# Shaping a minibinder for a DUF2867 protein

A leucine sits on a helix near the N terminus of the target, a DUF2867 domain-containing protein from Actinomycetes. The binding site spreads around this residue, from the loop that begins the chain to a group of strands.

Target sequence: MPTRTDLPELDDLLPTVDEIDVKTVRGAVSLREFTAGALGYSPLWIKGLFAVRMVVARVLRLETTGIPASRRLRPETVSFTPGAPATFFEVVRGEEDHYLLLKVTDNHLIGWLAIITDDAQPESTFKVVTLVRYLRPAGRFYYNLIRPFHHLVVASMAAAGTRSFAPR

Starting binder, with 87 residues and three helices: GNVETVRRLGEVMERLDDIIAPLRRKLRRLGGRLSDEDTLRYLKAYSAYRKAEAAMEAIVAANPDDPRVRAMAERTEREMERRAARQ

Structure prediction before any mutation:
Amino acid sequence: MPTRTDLPELDDLLPTVDEIDVKTVRGAVSLREFTAGALGYSPLWIKGLFAVRMVVARVLRLETTGIPASRRLRPETVSFTPGAPATFFEVVRGEEDHYLLLKVTDNHLIGWLAIITDDAQPESTFKVVTLVRYLRPAGRFYYNLIRPFHHLVVASMAAAGTRSFAPR
Amino acid sequence: GNVETVRRLGEVMERLDDIIAPLRRKLRRLGGRLSDEDTLRYLKAYSAYRKAEAAMEAIVAANPDDPRVRAMAERTEREMERRAARQ
């Protein structure tokens, strides 16, 4: 039998998902600081992508999550408690200074965002893992439509995660 | 039938292990530092392996009185044990 993946935090999800993507970045920040910076990053072009998503969902008559509220997130308010909100995500599980697993659900897909760190000094490595499970064929069509922009969004959020709360 | 399906799933698992095992060895050699491309290849192959394994287990569980189904699944299990022993 193959041994488990080097990301055991995801082991229960990997057999259930249809899409996987990974982005690795490094930064001199804690997991809380990274999460707050990444999830708090909401420039106008990202807001525009969510607005386009809402129009497409309305045309296809899909139930969707609304446009995320622009809120300033602080590291101390990041929760690792299952069920807690994290912007438009819900916390599934997590451990301080190790990982945080978030999800968003609508009627056509479930999306997960996992942030996993080695918590190293002076600079930590963060693996940002996107997982998707399609609930309906429209979800696959929709995700394939936005896939190129999804990569850009994740990369931009990850970069913001390493910058926003980094020490001077 | 069910026996042929289990046989095909075992072949899929073996092909996926051919991808997973070298990447796991590389991961150990490099102290956990795989590129994003190699990490993605590893995770995708492992995800597909676990899906095939779960499908095989479901067929075995649904056919408890068919010894040929269980024997075919055990054949794959022994092959994976042999591969793991060579690690």

All structures and binding changes here are computed predictions, not laboratory measurements. Each design makes substitutions in the parent, meaning the best binder so far.

## Design 1

What is the expected effect of Y to H at position 46?

It is expected to diminish binding greatly, so the parent stays. Binder Y46, on helix 2, rests against target R4, T5 and L14, spanning loop and helix. Histidine offers a smaller, more polar ring, but the variant cannot be placed reliably, so its contacts cannot explain the loss.

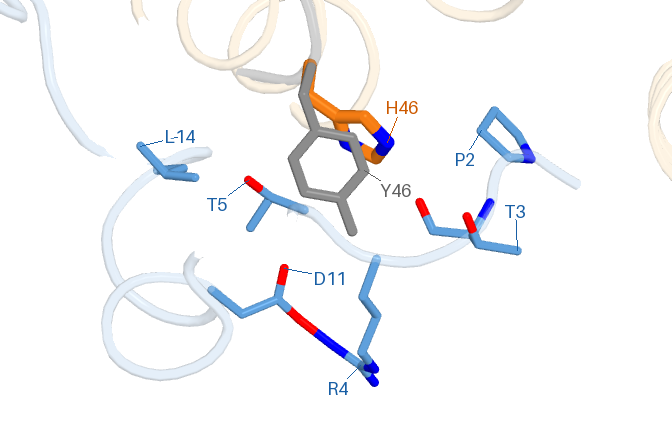
Y (gray) to H (orange) at position 46, overlaid on the parent's pose, with target P2, T3, R4, T5, D11 and L14 in blue. The close-ups each come from a single predicted structure, whose polar contacts are dashed; a bond that most other predictions lack is treated as absent in the text.

## Design 2

Do R to W at position 24, L to W at 43 and Y to D at 49 make a better, worse or equivalent binder?

A far worse one, by prediction, and it is dropped. In the parent, binder R24 and Y49 both meet target P2, while binder L43 lies against target T5, L7 and I20. No dependable pose emerges for the variant. Tryptophan might crowd the space around position 43, and aspartate cannot cover a proline as a ring can, but neither effect is isolated.

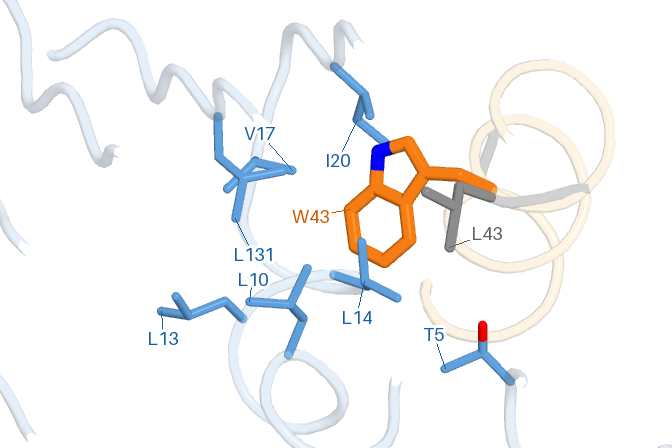
L to W at position 43, overlaid on the parent's pose near target T5, L14 and I20.

## Design 3

What is the verdict on L to A at position 34, Y to H at 46 and P to E at 67?

Favourable: predicted binding improves greatly, and all three pass into the new parent. Binder H46 keeps target T5 and L14 but releases R4. Binder loop residue 34 only grazes target K127 before and after, and position 67, on helix 3, has no lasting contact in either form.

Elsewhere, binder R28 gains a salt bridge to target D6, binder G32 a backbone hydrogen bond to target R26, and binder D36 contact with target V22. Binder R24 and L27 lose their packing against target P2 and D6, respectively. Since H46 alone fares badly in design 1, one or both companions presumably make the difference, though their own contacts do not show how.

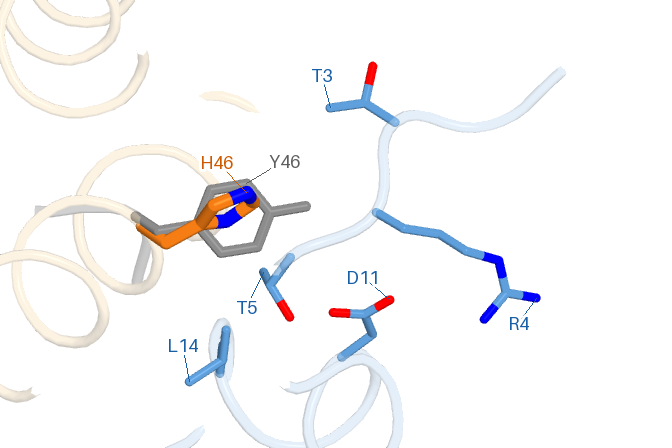
Y to H at position 46, with target T3, R4, T5, D11 and L14.

## Design 4

Compared with the parent, does binding improve with R to H at position 28, D to N at 36 and T to M at 39?

No, modelled binding declines sharply, and the parent is kept. Binder H28 trades the salt bridge with target D6 for a backbone hydrogen bond. Binder N36 retains the hydrogen bonds to target T24 but loses V22, and lacks a negative charge to complement target K23. Binder M39 reaches beyond target V22 to L7 and K127, while binder L40 slips off V22. Lost charge or added bulk could each be responsible.

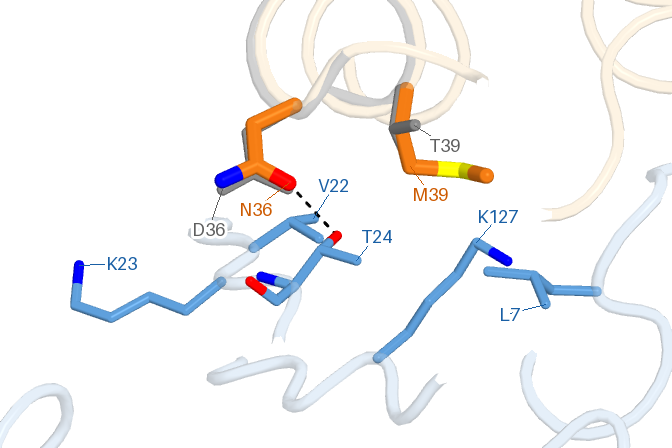
D to N at position 36 and T to M at 39, with target L7, V22, K23, T24 and K127.

## Design 5

How is M to L at position 72 expected to affect binding?

It is expected to have essentially no effect, and is not adopted. Neither side chain makes steady contact with the target from this helix 3 position, which fits a neutral exchange of hydrophobic residues.

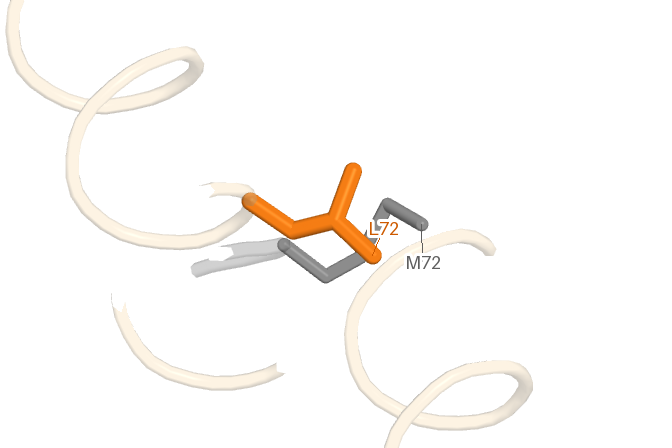
M to L at position 72, with no target residue near enough to draw.

## Design 6

Is a binder with L to V at position 27, Y to Q at 42 and K to D at 51 better, worse or equivalent?

Much worse, as computed, so the parent stands. Parent L27 only brushes target D6, but the other two residues each combine packing with a hydrogen bond. Binder Y42 lies on target T5 and bonds to the D6 backbone, while binder K51 lies on target P15 and bonds to the V17 backbone. Glutamine lacks the ring, and aspartate lacks lysine's reach and donor group. Either may matter, but the variant has no reliable pose to inspect.

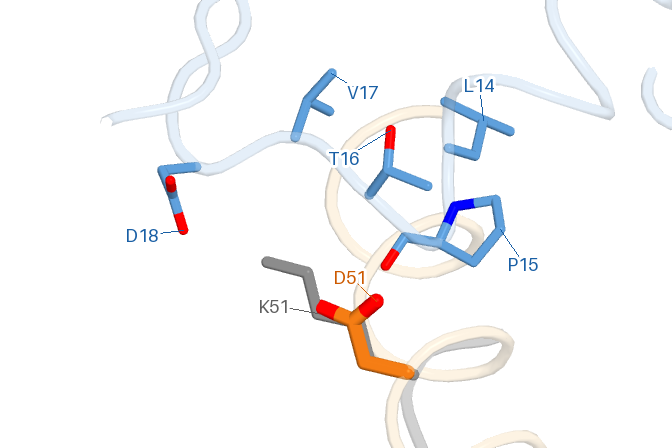
K to D at position 51, overlaid on the parent's pose beside target L14 through D18.

## Design 7

What is the verdict on R to V at position 24?

Favourable: binding is predicted to improve, and this becomes the parent. On helix 1, binder R24 merely skims target T3, R4 and D6, whereas V24 settles against target R4, T5 and D6. Binder D17 also gains packing and hydrogen bonds with target T3, although binder R28 loses its salt bridge to target D6. A compact, uncharged side chain probably lets this arginine-bearing loop lie closer to the helix.

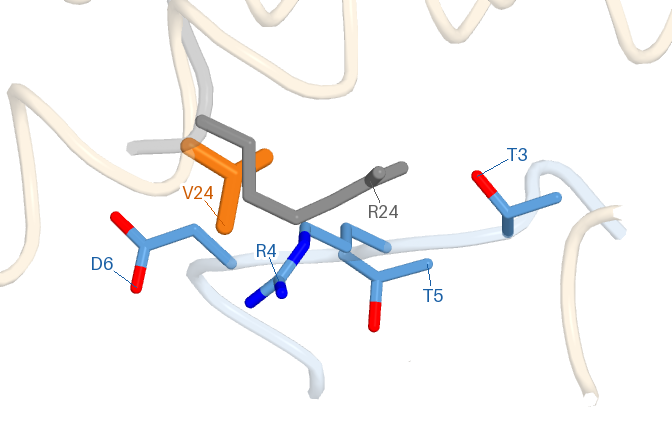
R to V at position 24, with target T3, R4, T5 and D6.

## Design 8

Do R to Y at position 28, L to Y at 40 and Q to D at 87 improve on the parent?

No, predicted binding falls steeply, and the set is discarded. In the parent, binder R28 bonds to the backbone of target T5, binder L40 covers target I20, D21 and V22, and binder Q87 touches target R4. The variant sits differently: its Y28 meets target N107, its Y40 has no steady partner, and its D87 grazes target R61. Tyrosine may be too bulky against the strand, but the shift cannot be traced to one substitution.

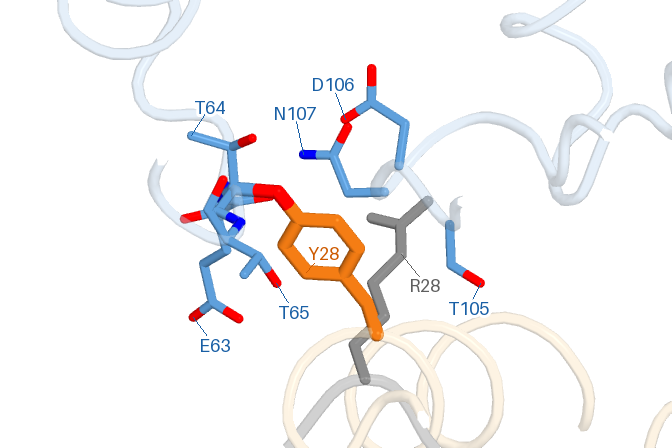
R to Y at position 28, with the parent overlaid on the new pose near target E63 through T65 and T105 through N107.

## Design 9

What should be expected from A to G at position 21, R to Q at 28 and D to N at 36?

Binding is expected to weaken greatly, so the parent remains. Parent A21 lightly touches target T3 and R4, parent R28 bonds to target T5, and parent D36 engages target V22 through T24. The variant finds no trustworthy placement. Glycine may loosen helix 1, and N36 again removes a charge beside target K23, though, as in design 4, it is not tested alone.

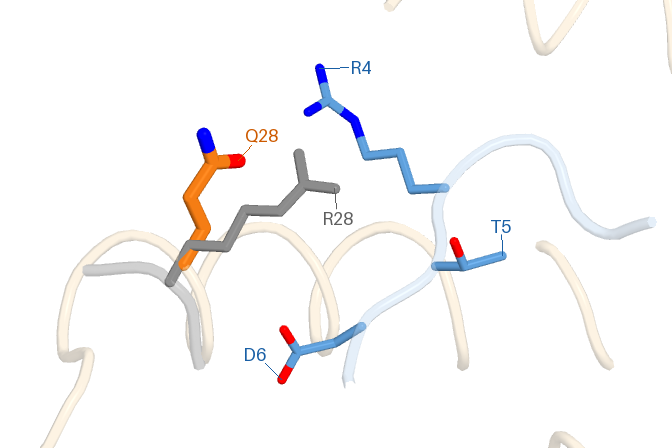
R to Q at position 28, overlaid on the parent's pose beside target R4, T5 and D6.

## Design 10

Better, worse or equivalent: Y to H at position 42, Y to I at 49 and R to V at 50?

Far worse in the prediction, and not retained. Binder H42 keeps target T5 but loses both packing and a hydrogen bond with D6. Binder I49 scarcely reaches target P2, where tyrosine covers M1 and P2 and bonds to the M1 backbone. Binder V50 keeps target P15 but loses M1 and the bond to the D11 backbone. Binder D17 also releases target T3. Some new packing appears along helix 2, but it apparently cannot replace what the longer side chains supply.

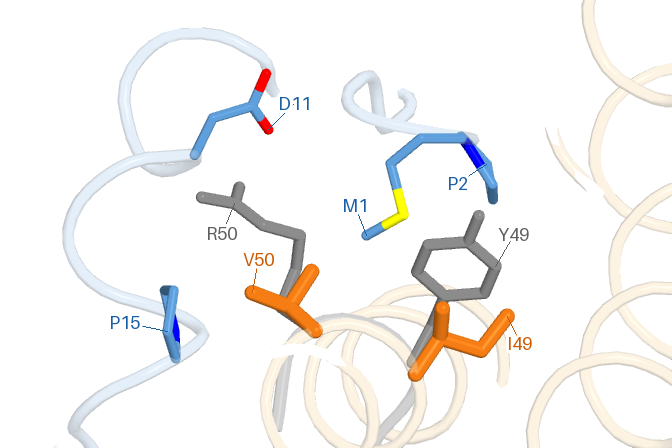
R to V at position 50 and Y to I at 49, with target M1, P2, D11 and P15.

## Design 11

How does L to Q at position 27 fare?

Neutral: computed binding is about unchanged, and the parent keeps leucine. Binder L27 leans on target D6, while Q27 hardly touches it. This helix 1 contact, a hydrocarbon against a charged residue, probably contributes little.

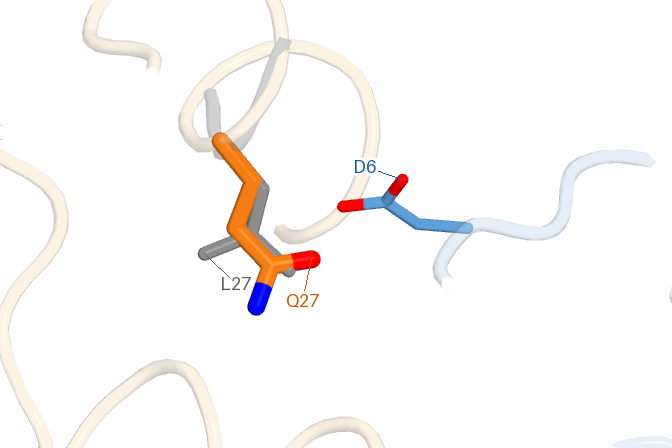
L to Q at position 27, with target D6.

## Design 12

Does L to I at position 40 improve binding over the parent?

No, predicted binding declines, so leucine stays. Binder I40 holds target D21 and V22 but loses target I20. Isoleucine branches nearer the backbone, which may stop it spanning this strand. Binder D17 exchanges target T3 for a salt bridge with R4, binder K44 picks up target I20, and binder R83 gains a backbone hydrogen bond to target R4, evidently without making up the loss.

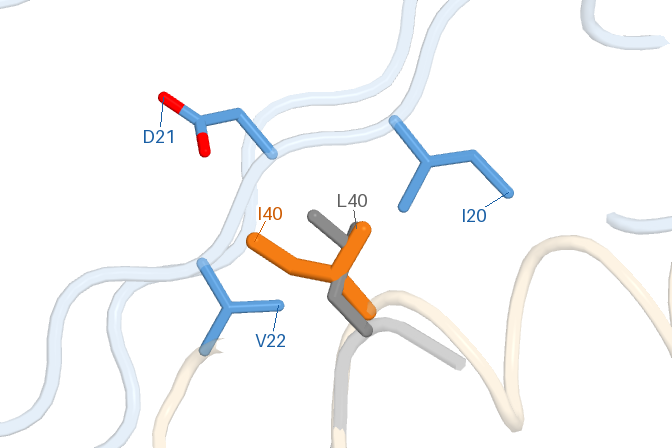
L to I at position 40, with target I20, D21 and V22.

## Design 13

What is the expected effect of D to Y at position 36, L to I at 43 and R to E at 50?

They are expected to diminish binding severely, and none is kept. Parent D36 hydrogen-bonds to target T24, parent L43 nestles among target L7, L14 and I20, and parent R50 bonds to the backbone of target D11. Glutamate cannot donate that bond and might repel D11, while the other substitutions alter shape at close contacts. With no credible pose for the variant, these remain possibilities.

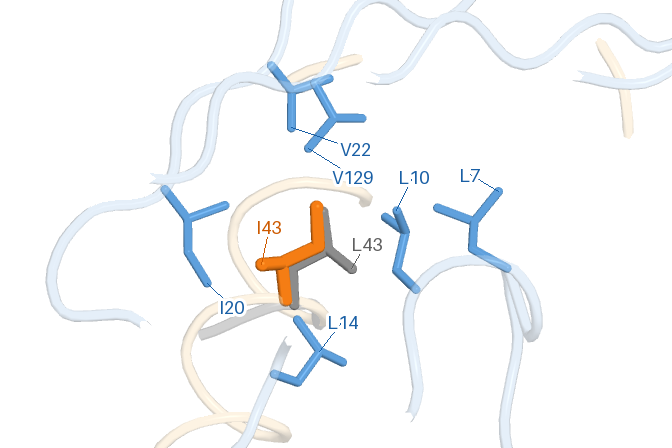
L to I at position 43, overlaid on the parent's pose among target L7, L10, L14, I20, V22 and V129.

## Design 14

Does R to Y at position 50 give a better, worse or equivalent binder?

A worse one, as modelled, so arginine stays. Binder Y50 lies against target D11, L14 and P15, but gives up M1 and the hydrogen bond to the D11 backbone. Binder R83 also loses target T3. The position seems to prefer a long, positive hydrogen-bond donor beside the acidic residue over aromatic packing.

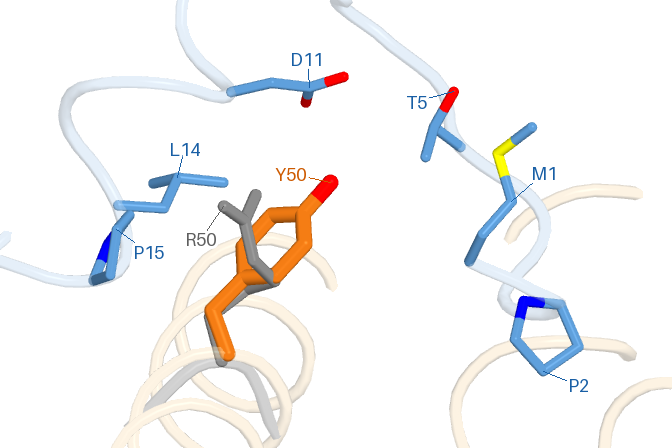
R to Y at position 50, with target M1, P2, T5, D11, L14 and P15.

## Design 15

What is the verdict on T to L at position 39, H to V at 46 and Q to R at 87?

Unfavourable, with much weaker predicted binding, and the parent holds. Binder L39 adds target L7 and K127 to V22, as methionine does in design 4, so extra contact need not help. Binder V46 keeps target T5 and L14 but swaps P2 for M1. Binder R87 loses target R4, and binder D17 loses target T3. This design alone cannot apportion the damage.

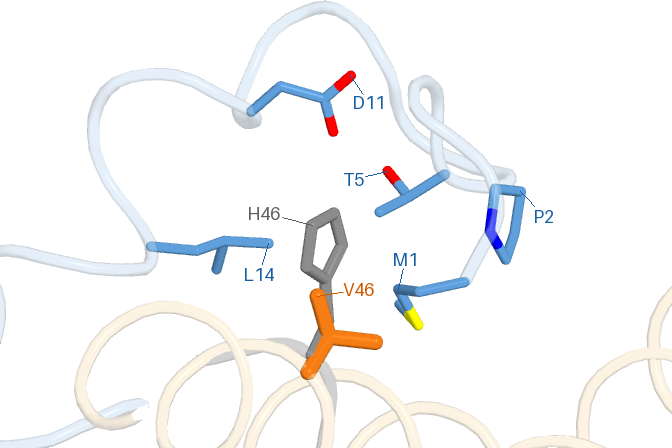
H to V at position 46, with target M1, P2, T5, D11 and L14.

## Design 16

Does Q to R at position 87, by itself, improve on the parent?

No, binding is predicted to decline, and glutamine stays. At the binder's C terminus, Q87 rests against target R4, whereas R87 makes no lasting contact, plausibly because the positive charges repel. Binder D17 again lets go of target T3. The drop is smaller than in design 15, suggesting that the substitutions at 39, 46 or both add harm there.

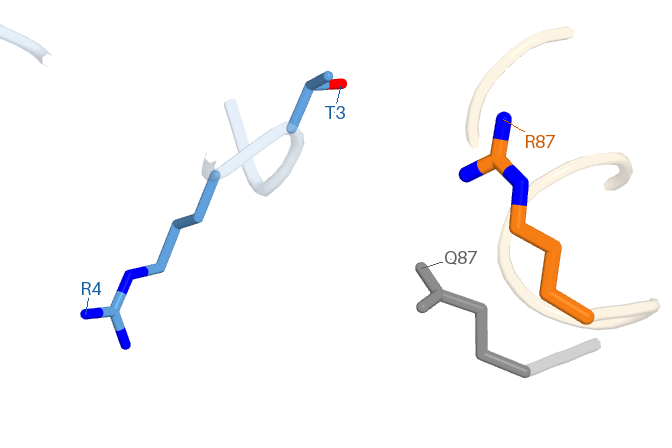
Q to R at position 87, with target T3 and R4.

## What this target asks of a binder

The best overall is design 7, with a confidently modelled interface and far better predicted binding than the start. It carries R to V at position 24, L to A at 34, Y to H at 46 and P to E at 67.

Final sequence: GNVETVRRLGEVMERLDDIIAPLVRKLRRLGGRASDEDTLRYLKAHSAYRKAEAAMEAIVAANPDDERVRAMAERTEREMERRAARQ

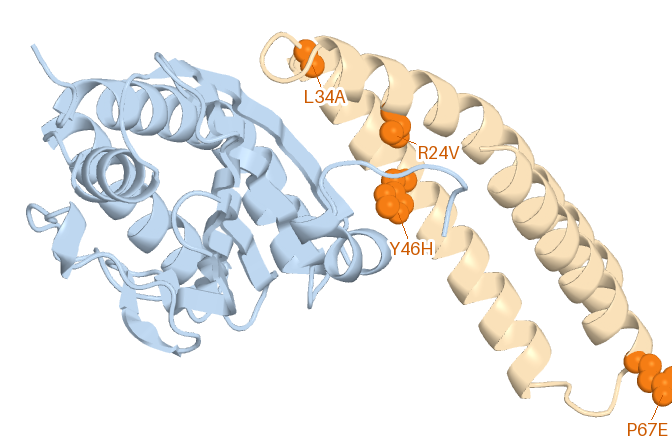
The whole final complex, with the target pale blue, the binder pale orange and side chains that differ from the start as orange spheres.

Binder helix 2 carries most of the interface. Single substitutions show that the predictions favour leucine at 40, across target I20 through V22, and arginine at 50, reaching the backbone of target D11. Grouped substitutions suggest, less firmly, keeping binder D36 beside target K23 and T24, binder L43 in the hydrophobic patch around target L14, and a small residue at 39. They likewise support binder Y42, Y49 and K51, which pair packing with hydrogen bonds to the target's backbone. Histidine at 46 is favoured only in the company of binder A34 and E67.

Along the target's N-terminal loop, the predictions favour compact valine at binder position 24 and neutral glutamine at 87. The bonds from binder D17 to target T3 also look worth preserving, since several poorer designs lose them. Positions 27 and 72 tolerate the substitutions tried. The predictions argue against isoleucine at 40, tyrosine at 50 and arginine at 87, and more tentatively against adding bulk at 39 or shortening the side chains that reach the target's backbone.